# Study Questions: A Minibinder Against a tRNA Methyltransferase

A tryptophan stands out on this stretch of the target's surface: a broad aromatic side chain on a helix, with a tyrosine just before it and charged residues close by. The target is a putative tRNA (cytidine(34)-2'-O)-methyltransferase from Eubacteriales, and the binder is a small protein of 63 residues. Every structure and every binding effect below is a computed estimate, and none has been tested at the bench.

Target sequence: MINIVLHEPEIPYNTGNIGRTCVITGSRLHLIRPYGFFLNDKMIKRAGLDYWSKLDVKEHDNVEAFYSFVLEDCSESLQSHSEEENSEENHSEENHSEKNRPRIFYATTKAKQKYTDVTYHDGDYIMFGRESAGIPEEILVQHPEDCIRIPMLPEERSLNLSNSAAIILYEALRQMDFLNLESQGDLHRLSW

Starting binder sequence: GEEEKLKEVMEELEEFAERTDSMDDLAMEFFKGLTKLQGLSEKIIEEFYDEVEEVVKEWKARQ

Predicted complex (target, then binder):
Amino acid sequence: MINIVLHEPEIPYNTGNIGRTCVITGSRLHLIRPYGFFLNDKMIKRAGLDYWSKLDVKEHDNVEAFYSFVLEDCSESLQSHSEEENSEENHSEENHSEKNRPRIFYATTKAKQKYTDVTYHDGDYIMFGRESAGIPEEILVQHPEDCIRIPMLPEERSLNLSNSAAIILYEALRQMDFLNLESQGDLHRLSW
Amino acid sequence: GEEEKLKEVMEELEEFAERTDSMDDLAMEFFKGLTKLQGLSEKIIEEFYDEVEEVVKEWKARQ
């Protein structure tokens, strides 16, 4: 499972498109406040838009809350595995948690490497920034090896946020052989 | 004003809802409408959600 993270998204249509992509791929969506619009899980569900109910969506009040969530989620996963094997706790916890933490990648045209230059693993996070400004440089400078970009011609505008998310997500999925996604189809009336 | 903008957005959404058989496409039209209402008062956004709820209820009844 891949986690798509939208840092302070500004345009509801992009968020909706990315949500649809997440449902289709079994990915989790994270939204970091403030948003440029009024949206939350309760209001969407109240409207009766049932596809959103299939979406695993998490909302975070700020970046710090998001990072705390990542740490807690990792610890719970490791604890769950330990309980299955034995109820007695074993004593490699500190080493185990640091070596097995998921990575957080930061999508930015400012990166010095391509989104294809890194290796993605199950449980990793891919963060995207605001449509107007991207991810704050204060965040990016703390993670220079984890910043990634989509190659594009010089002097071109950045890709639409939902396109960028789909492109990077599907490279991560490709590296994992598309997990359990259906990879073949048939015609409705005729045959191949 | 704001109420006139809401009315315009709702007319577009309702017209689309009559043409589509897809909940996913109806949801995308909702997000398009919400995008058009950006910057308006919280009251207008709440009214939008209330009206969308009715549109979706009626749409589901036709399926």
């Amino acid at each position: 499972m891949i986690n798509i993270v939208l840092h302070e998204p500004e345009i509801p249509y992009n968020t909706g498109n990315i949500g649809r992509t997440c449902v289709i791929t079994g990915s989790r969506l994270h939204l970091i406040r403030p948003y440029g619009f009024f949206l939350n899980d309760k209001m969407i569900k109240r409207a009766g838009l049932d596809y959103w109910s299939k979406l695993d969506v998490k909302e975070h009040d700020n970046v710090e809350a998001f990072y705390s969530f990542v740490l807690e989620d990792c610890s719970e996963s490791l604890q769950s595995h330990s309980e299955e094997e034995n109820s007695e706790e074993n004593h490699s916890e500190e080493n185990h948690s640091e070596k097995n933490r998921p990575r957080i990648f930061y999508a930015t045209t400012k990166a010095k490497q391509k989104y294809t230059d890194v290796t993605y693993h199950d449980g990793d996070y891919i963060m995207f920034g605001r449509e107007s400004a991207g991810i704050p440089e204060e965040i990016l400078v703390q993670h220079p090896e984890d910043c990634i970009r989509i190659p594009m011609l010089p002097e071109e505008r950045s890709l639409n946020l939902s396109n960028s998310a789909a492109i990077i997500l599907y490279e991560a999925l490709r590296q994992m052989d598309f997990l359990n996604l259906e990879s073949q189809g048939d015609l409705h009336r005729l045959s191949w | 004003g704001e109420e006139e903008k809401l009315k315009e957005v709702m007319e577009e959404l309702e017209e689309f809802a009559e043409r589509t058989d897809s909940m996913d496409d109806l949801a995308m039209e909702f997000f398009k409408g919400l995008t058009k209402l950006q910057g308006l008062s919280e009251k207008i956004i709440e009214e939008f959600y209330d009206e969308v709820e009715e549109v979706v209820k009626e749409w589901k009844a036709r399926q």

The tryptophan is target W52. Around it lie target P12, Y13 and G16, the greasy I44 and L49, the loop residue F38, and the charged R20, R46, D50 and K54. The binder meets this site with its helices 2 and 3 and the loop between them. Each mutant below is compared with the baseline, the best design so far, which at first is the starting binder.

1. What does the mutation F31Y, in the middle of binder helix 2, do to the starting design? It is expected to reduce affinity, so the baseline stays. F31 lies against target P12, Y13, G16, I44, Y51 and W52. Y31 keeps P12, Y13, G16 and W52 but loses I44 and Y51. Elsewhere, binder Q38 loses its hydrogen bond to the backbone of target G36, and I45 loses F38. A likely reason is that the added hydroxyl puts polarity into a mostly nonpolar contact.

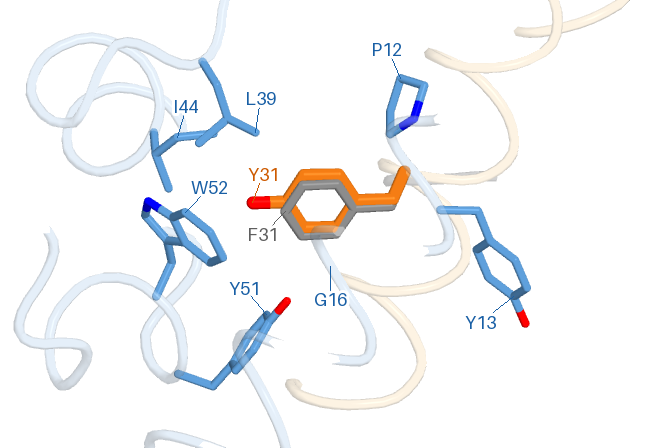
F31Y in close-up, with the old side chain in gray, the new one in orange and target residues including P12, Y13, I44 and W52 in blue. Each close-up shows one of several predicted models, with close polar atoms joined by dashes; some don't hold up in repeat predictions, and the text doesn't count them.

2. Suppose F30Y and L34G, both on binder helix 2, are made together: how does this mutant compare? The predicted effect is strongly negative, and the baseline is kept. F30 sits on target I44 and L49, and L34 on P12. The model of the mutant settles on no reliable placement, so there are no new contacts to compare. Both mutations take away nonpolar character, which may weaken the helix's grip, but their shares cannot be separated.

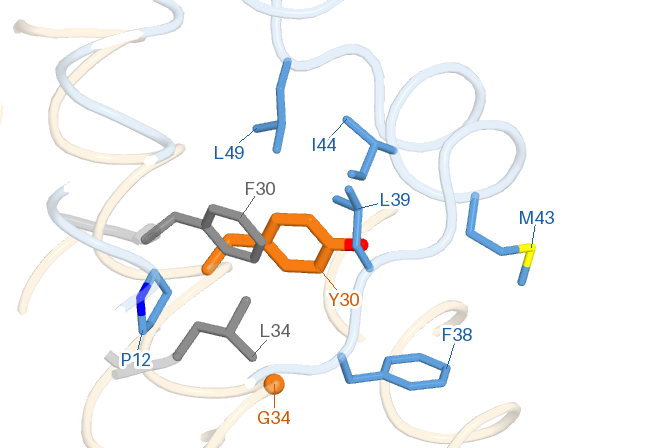
F30Y and L34G in close-up, with target residues including P12, I44 and L49.

3. What if F31Y is paired with L34T on the same helix? This mutant is predicted to be highly damaging, and the baseline does not change. F31 covers the area around target P12, Y13 and W52, while L34 touches P12. Again the modelled binder has no dependable position on the target. Both new side chains bring a hydroxyl to nonpolar contacts, a plausible cause of the loss, though the pair does not show how much each mutation costs.

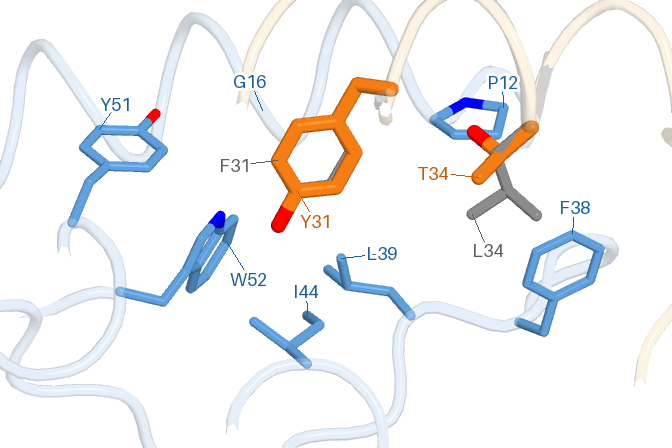
F31Y and L34T in close-up, with target residues including P12, I44, Y51 and W52.

4. On binder helix 3, how does the double mutant Y49M and E53D fare? Its predicted effect is negative, so it is set aside. Y49 hydrogen-bonds to the backbone of target F38 and touches M43 and I44; M49 keeps only M43. D53, with a shorter acidic side chain, merely grazes target R46 and A47, where E53 rested on A47. Binder M28 gains R20, while V56 loses G48. Methionine's side chain cannot replace tyrosine's hydrogen bond, which may matter here, but the two mutations are not separated.

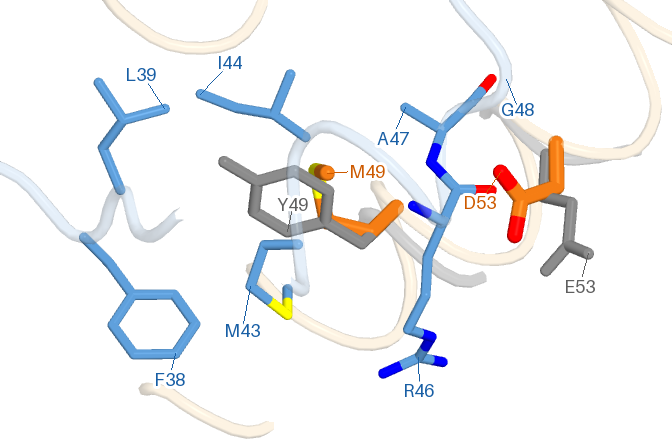
Y49M and E53D in close-up, with target residues including F38, M43, R46 and A47.

5. Three mutations come together next: L40Y in the loop, with E42D and V56I on helix 3. What is the result? The mutant is predicted to be tolerated, with affinity about unchanged, and the baseline remains. Residue 40 only skims target F38 before and after. E42 has a similarly faint touch on F38, which D42 loses. I56 adds target A47 and L49 to the G48 contact of V56, and binder D24 gains Y51. The extra nonpolar contact may be too small to shift the balance.

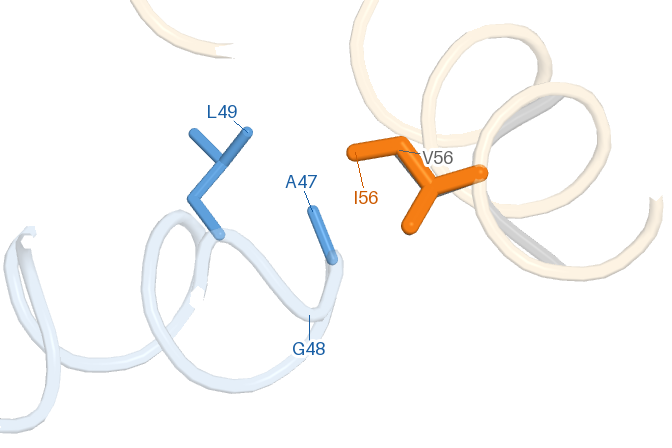
V56I in close-up, with target A47, G48 and L49.

6. What follows from A27Y on helix 2 combined with Y49F on helix 3? The mutant is predicted to be highly advantageous and becomes the new baseline. A27 rests on target L49 and Y51. Y27 instead reaches G16, Y51 and W52, and its side chain hydrogen-bonds to the backbone of G16. F49 keeps M43 and I44 but gives up the hydrogen bond to the F38 backbone. Binder D24 also gains Y51, and M28 gains R20. The larger aromatic surface of Y27 is a reasonable explanation, though this mutant alone does not prove it.

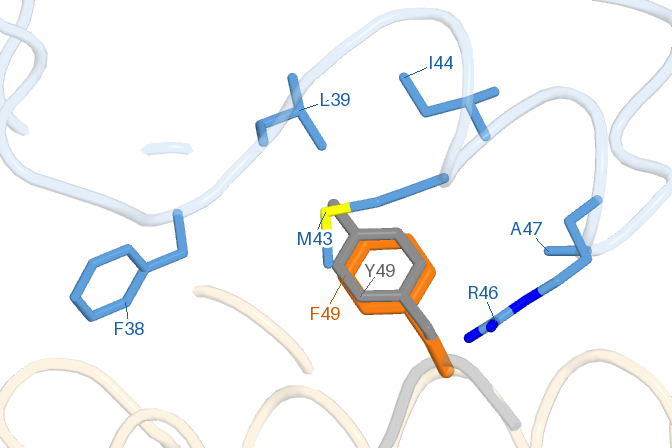
Y49F in close-up, with target residues including F38, M43 and I44.

7. With that baseline, how does the single mutation E53Y on helix 3 score in prediction? It comes out close to neutral, and the baseline is retained. E53 touches target R46 and A47; Y53 keeps A47 only. Tyrosine gives up the negative charge near R46 but offers a larger aromatic surface, and these changes may roughly cancel.

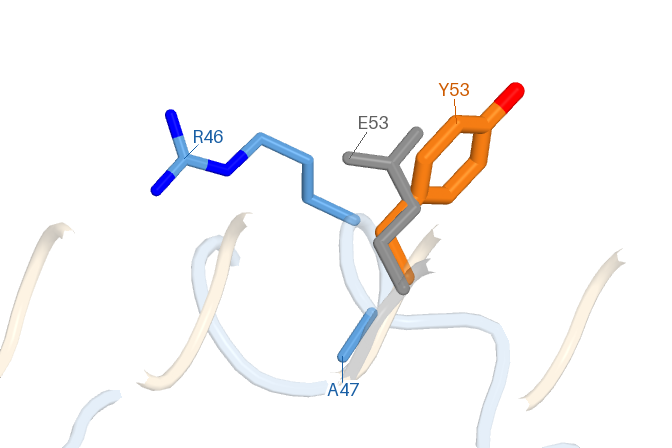
E53Y in close-up, with target R46 and A47.

8. Near the start of binder helix 2, what does M23D do? This single mutation is expected to enhance affinity, and the mutant becomes the baseline. M23 lies against target L49 and Y51. D23 gives up L49, stays on Y51 and forms a salt bridge with K54. Pairing opposite charges probably repays the lost greasy contact.

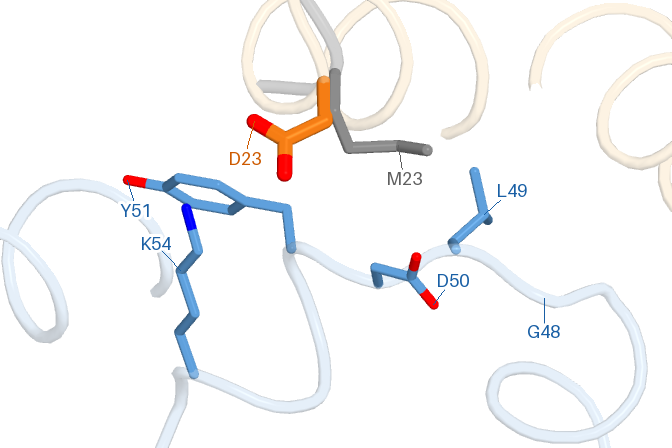
M23D in close-up, with target residues including L49, Y51 and K54.

9. L13F on helix 1, L40Q in the loop and F49Y on helix 3 are now made together. How does the mutant compare? The predicted effect is positive, and all three mutations are carried forward. Residue 13 has no steady contact with the target in either form, and residue 40 still only brushes F38. Y49 keeps target M43 and I44 and regains the side-chain hydrogen bond to the backbone of F38. Binder E53 gains R46, while L34 loses L39 and V56 loses L49. The regained bond may help, but no single mutation can be given the credit.

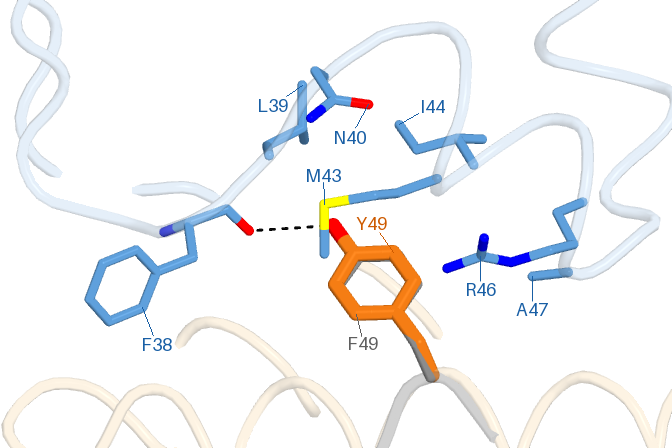
F49Y in close-up, with target residues including F38, M43 and I44.

10. How does this newer baseline respond to E42D alone, at the start of helix 3? The mutation is predicted to be tolerated, with almost no change, so the baseline stands. E42 touches target F38, and D42 has no lasting contact. The charge is the same and the side chain only shorter, so this edge contact seems to carry little weight.

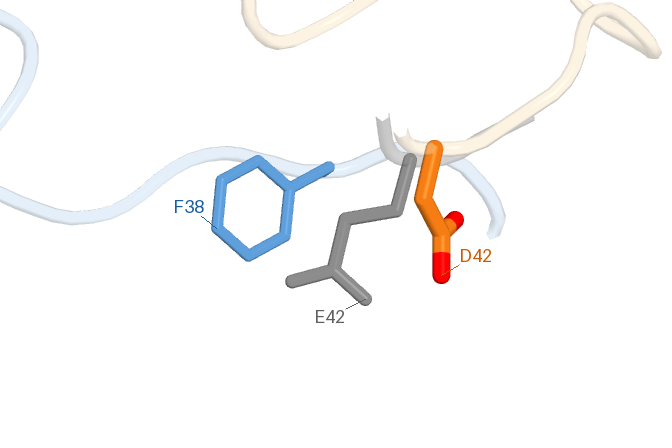
E42D in close-up, with target F38.

11. What if Y27E on helix 2 is combined with Y49F on helix 3? The mutant is predicted to be severely damaging and is not kept. Y27 has its hydrogen bond to the backbone of target G16 and contacts with G16, Y51 and W52. E27 leaves G16, touches L49, D50 and Y51, and hydrogen-bonds to the backbone of D50, Y51 and W52. F49 loses the hydrogen bond to F38. Binder D25 gains a salt bridge with R20, but D23 loses its salt bridge with K54, and both D23 and E27 sit near the like-charged D50. That repulsion may contribute, though two mutations are involved.

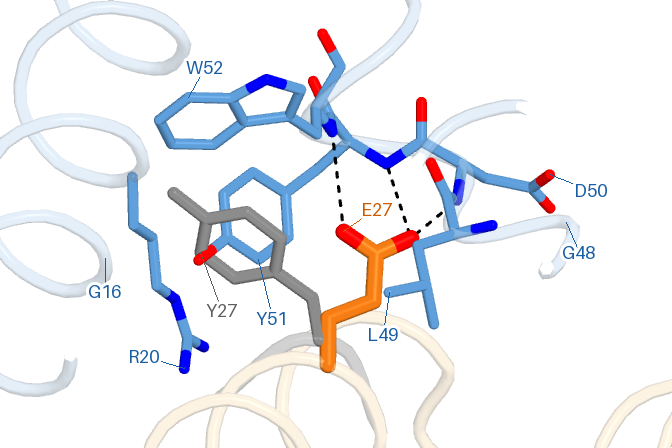
Y27E in close-up, with target residues including G16, D50, Y51 and W52.

12. How does F31Y fare when joined by Y49K on helix 3? Affinity is expected to fall sharply, and the baseline is unchanged. F31 sits on target P12, Y13, G16, L39 and W52, while Y49 touches M43 and I44 and hydrogen-bonds to the F38 backbone. The mutant has no trustworthy modelled placement, so its contacts cannot be read. Lysine puts a positive charge where an aromatic ring met nonpolar side chains, a plausible problem, but the pair leaves the shares open.

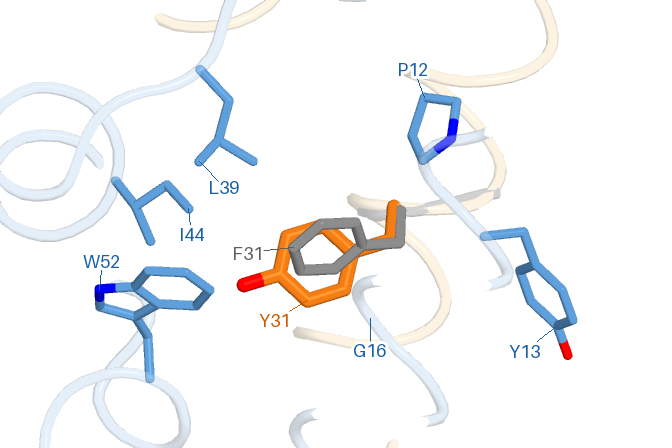
F31Y in close-up, the mutant laid onto the earlier design's pose, with target residues including P12, Y13, L39 and W52.

13. Consider F30Y on helix 2 with K60E near the end of helix 3: what is predicted? The effect is strongly negative, and the mutant is dropped. Y30 keeps the contacts of F30 with target I44 and L49. K60 forms a salt bridge with D50 and hydrogen-bonds to the backbone of G48; E60 loses both and places a negative charge near D50. Repulsion there is a likely part of the loss, though F30Y may also contribute.

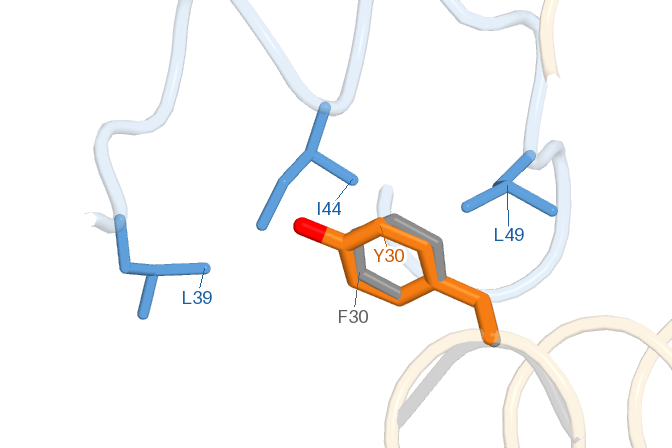
F30Y in close-up, with target L39, I44 and L49.

14. What happens when Y27E is paired with E51Q on helix 3? This mutant too is predicted to be highly damaging, and the baseline holds. E27 gives up G16, touches target L49, Y51 and W52, and hydrogen-bonds to the backbone of Y51 and W52. Binder D23 loses its salt bridge with K54 and lies near D50. Residue 51 has no steady contact in either form, so the exchange of an aromatic ring for a charge at position 27 is the likelier cause.

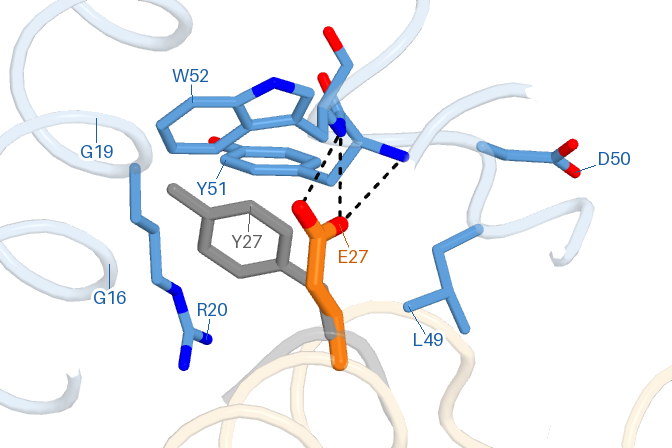
Y27E in close-up, with target residues including G16, L49, Y51 and W52.

15. How does Y27W, together with E53Q on helix 3, compare? The predicted effect is negative, and the baseline is kept. W27 retains every listed contact of Y27, including the hydrogen bond to the backbone of target G16. Q53 keeps R46 and A47 and adds a hydrogen bond to the R46 backbone. Elsewhere, binder D23 loses Y51 and F31 loses W52. The larger tryptophan may disturb its neighbours, but the contacts do not settle the matter.

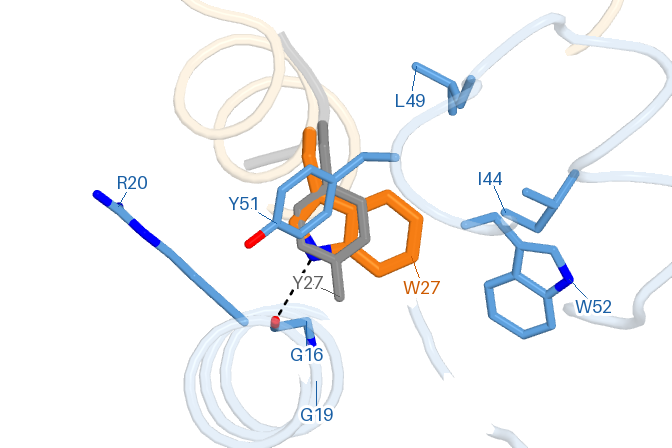
Y27W in close-up, with target residues including G16, L49, Y51 and W52.

16. And what does Y27V do on its own? It is predicted to be severely damaging, and the baseline stays. V27 touches target L49, Y51 and W52 but loses G16, both the contact and the hydrogen bond to its backbone. Binder D25 gains a salt bridge with R20, while D23 loses the one with K54. Valine is smaller, is not aromatic and has no side-chain group for a hydrogen bond, which fits the loss.

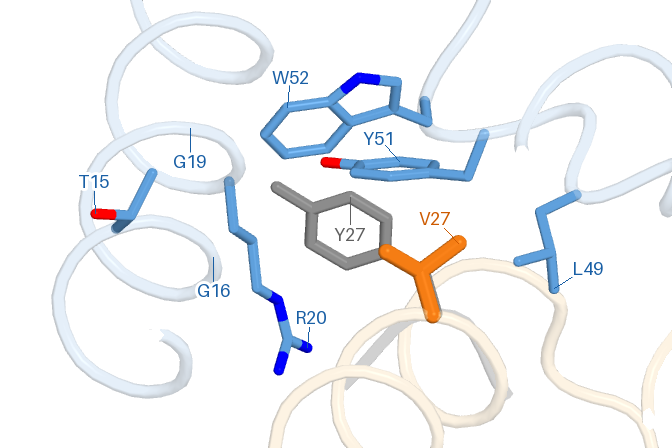
Y27V in close-up, with target residues including G16, L49, Y51 and W52.

The best design overall is the mutant from question 9. It differs from the start by L13F, M23D, A27Y and L40Q, with Y49 restored, and is predicted to bind far better than the starting binder.

Final binder sequence: GEEEKLKEVMEEFEEFAERTDSDDDLYMEFFKGLTKLQGQSEKIIEEFYDEVEEVVKEWKARQ

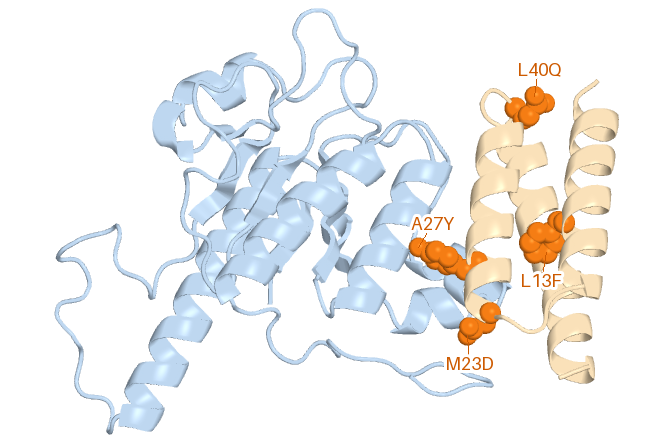
The whole final complex, with the target in pale blue, the binder in pale orange and the side chains that differ from the start as orange spheres.

What does this target want from a binder? The predictions favor a tyrosine at binder position 27, facing target G16, Y51 and W52. Valine alone is strongly disfavored there, both mutants with glutamate fare badly, and tryptophan does no better in its one pairing. At position 31 they favor phenylalanine against P12, Y13 and W52, since adding only a hydroxyl is already costly. Positions 30 and 34 seem to suit nonpolar side chains, though their changes were always made in company.

Charge should match the target's. An acid at position 23 suits K54, and a lysine at 60 suits D50; negative charge brought close to D50 accompanies large predicted losses, though never as the only change. At position 49, an aromatic side chain on M43 and I44 looks favorable, and tyrosine adds a hydrogen bond to the F38 backbone. Its advantage over phenylalanine is not isolated.

Position 42 accepts a shorter acid, and 53 accepts tyrosine, so the edge of helix 3 appears more forgiving. The main things to avoid are shrinking or charging position 27, adding polarity at 31, and placing acids beside D50.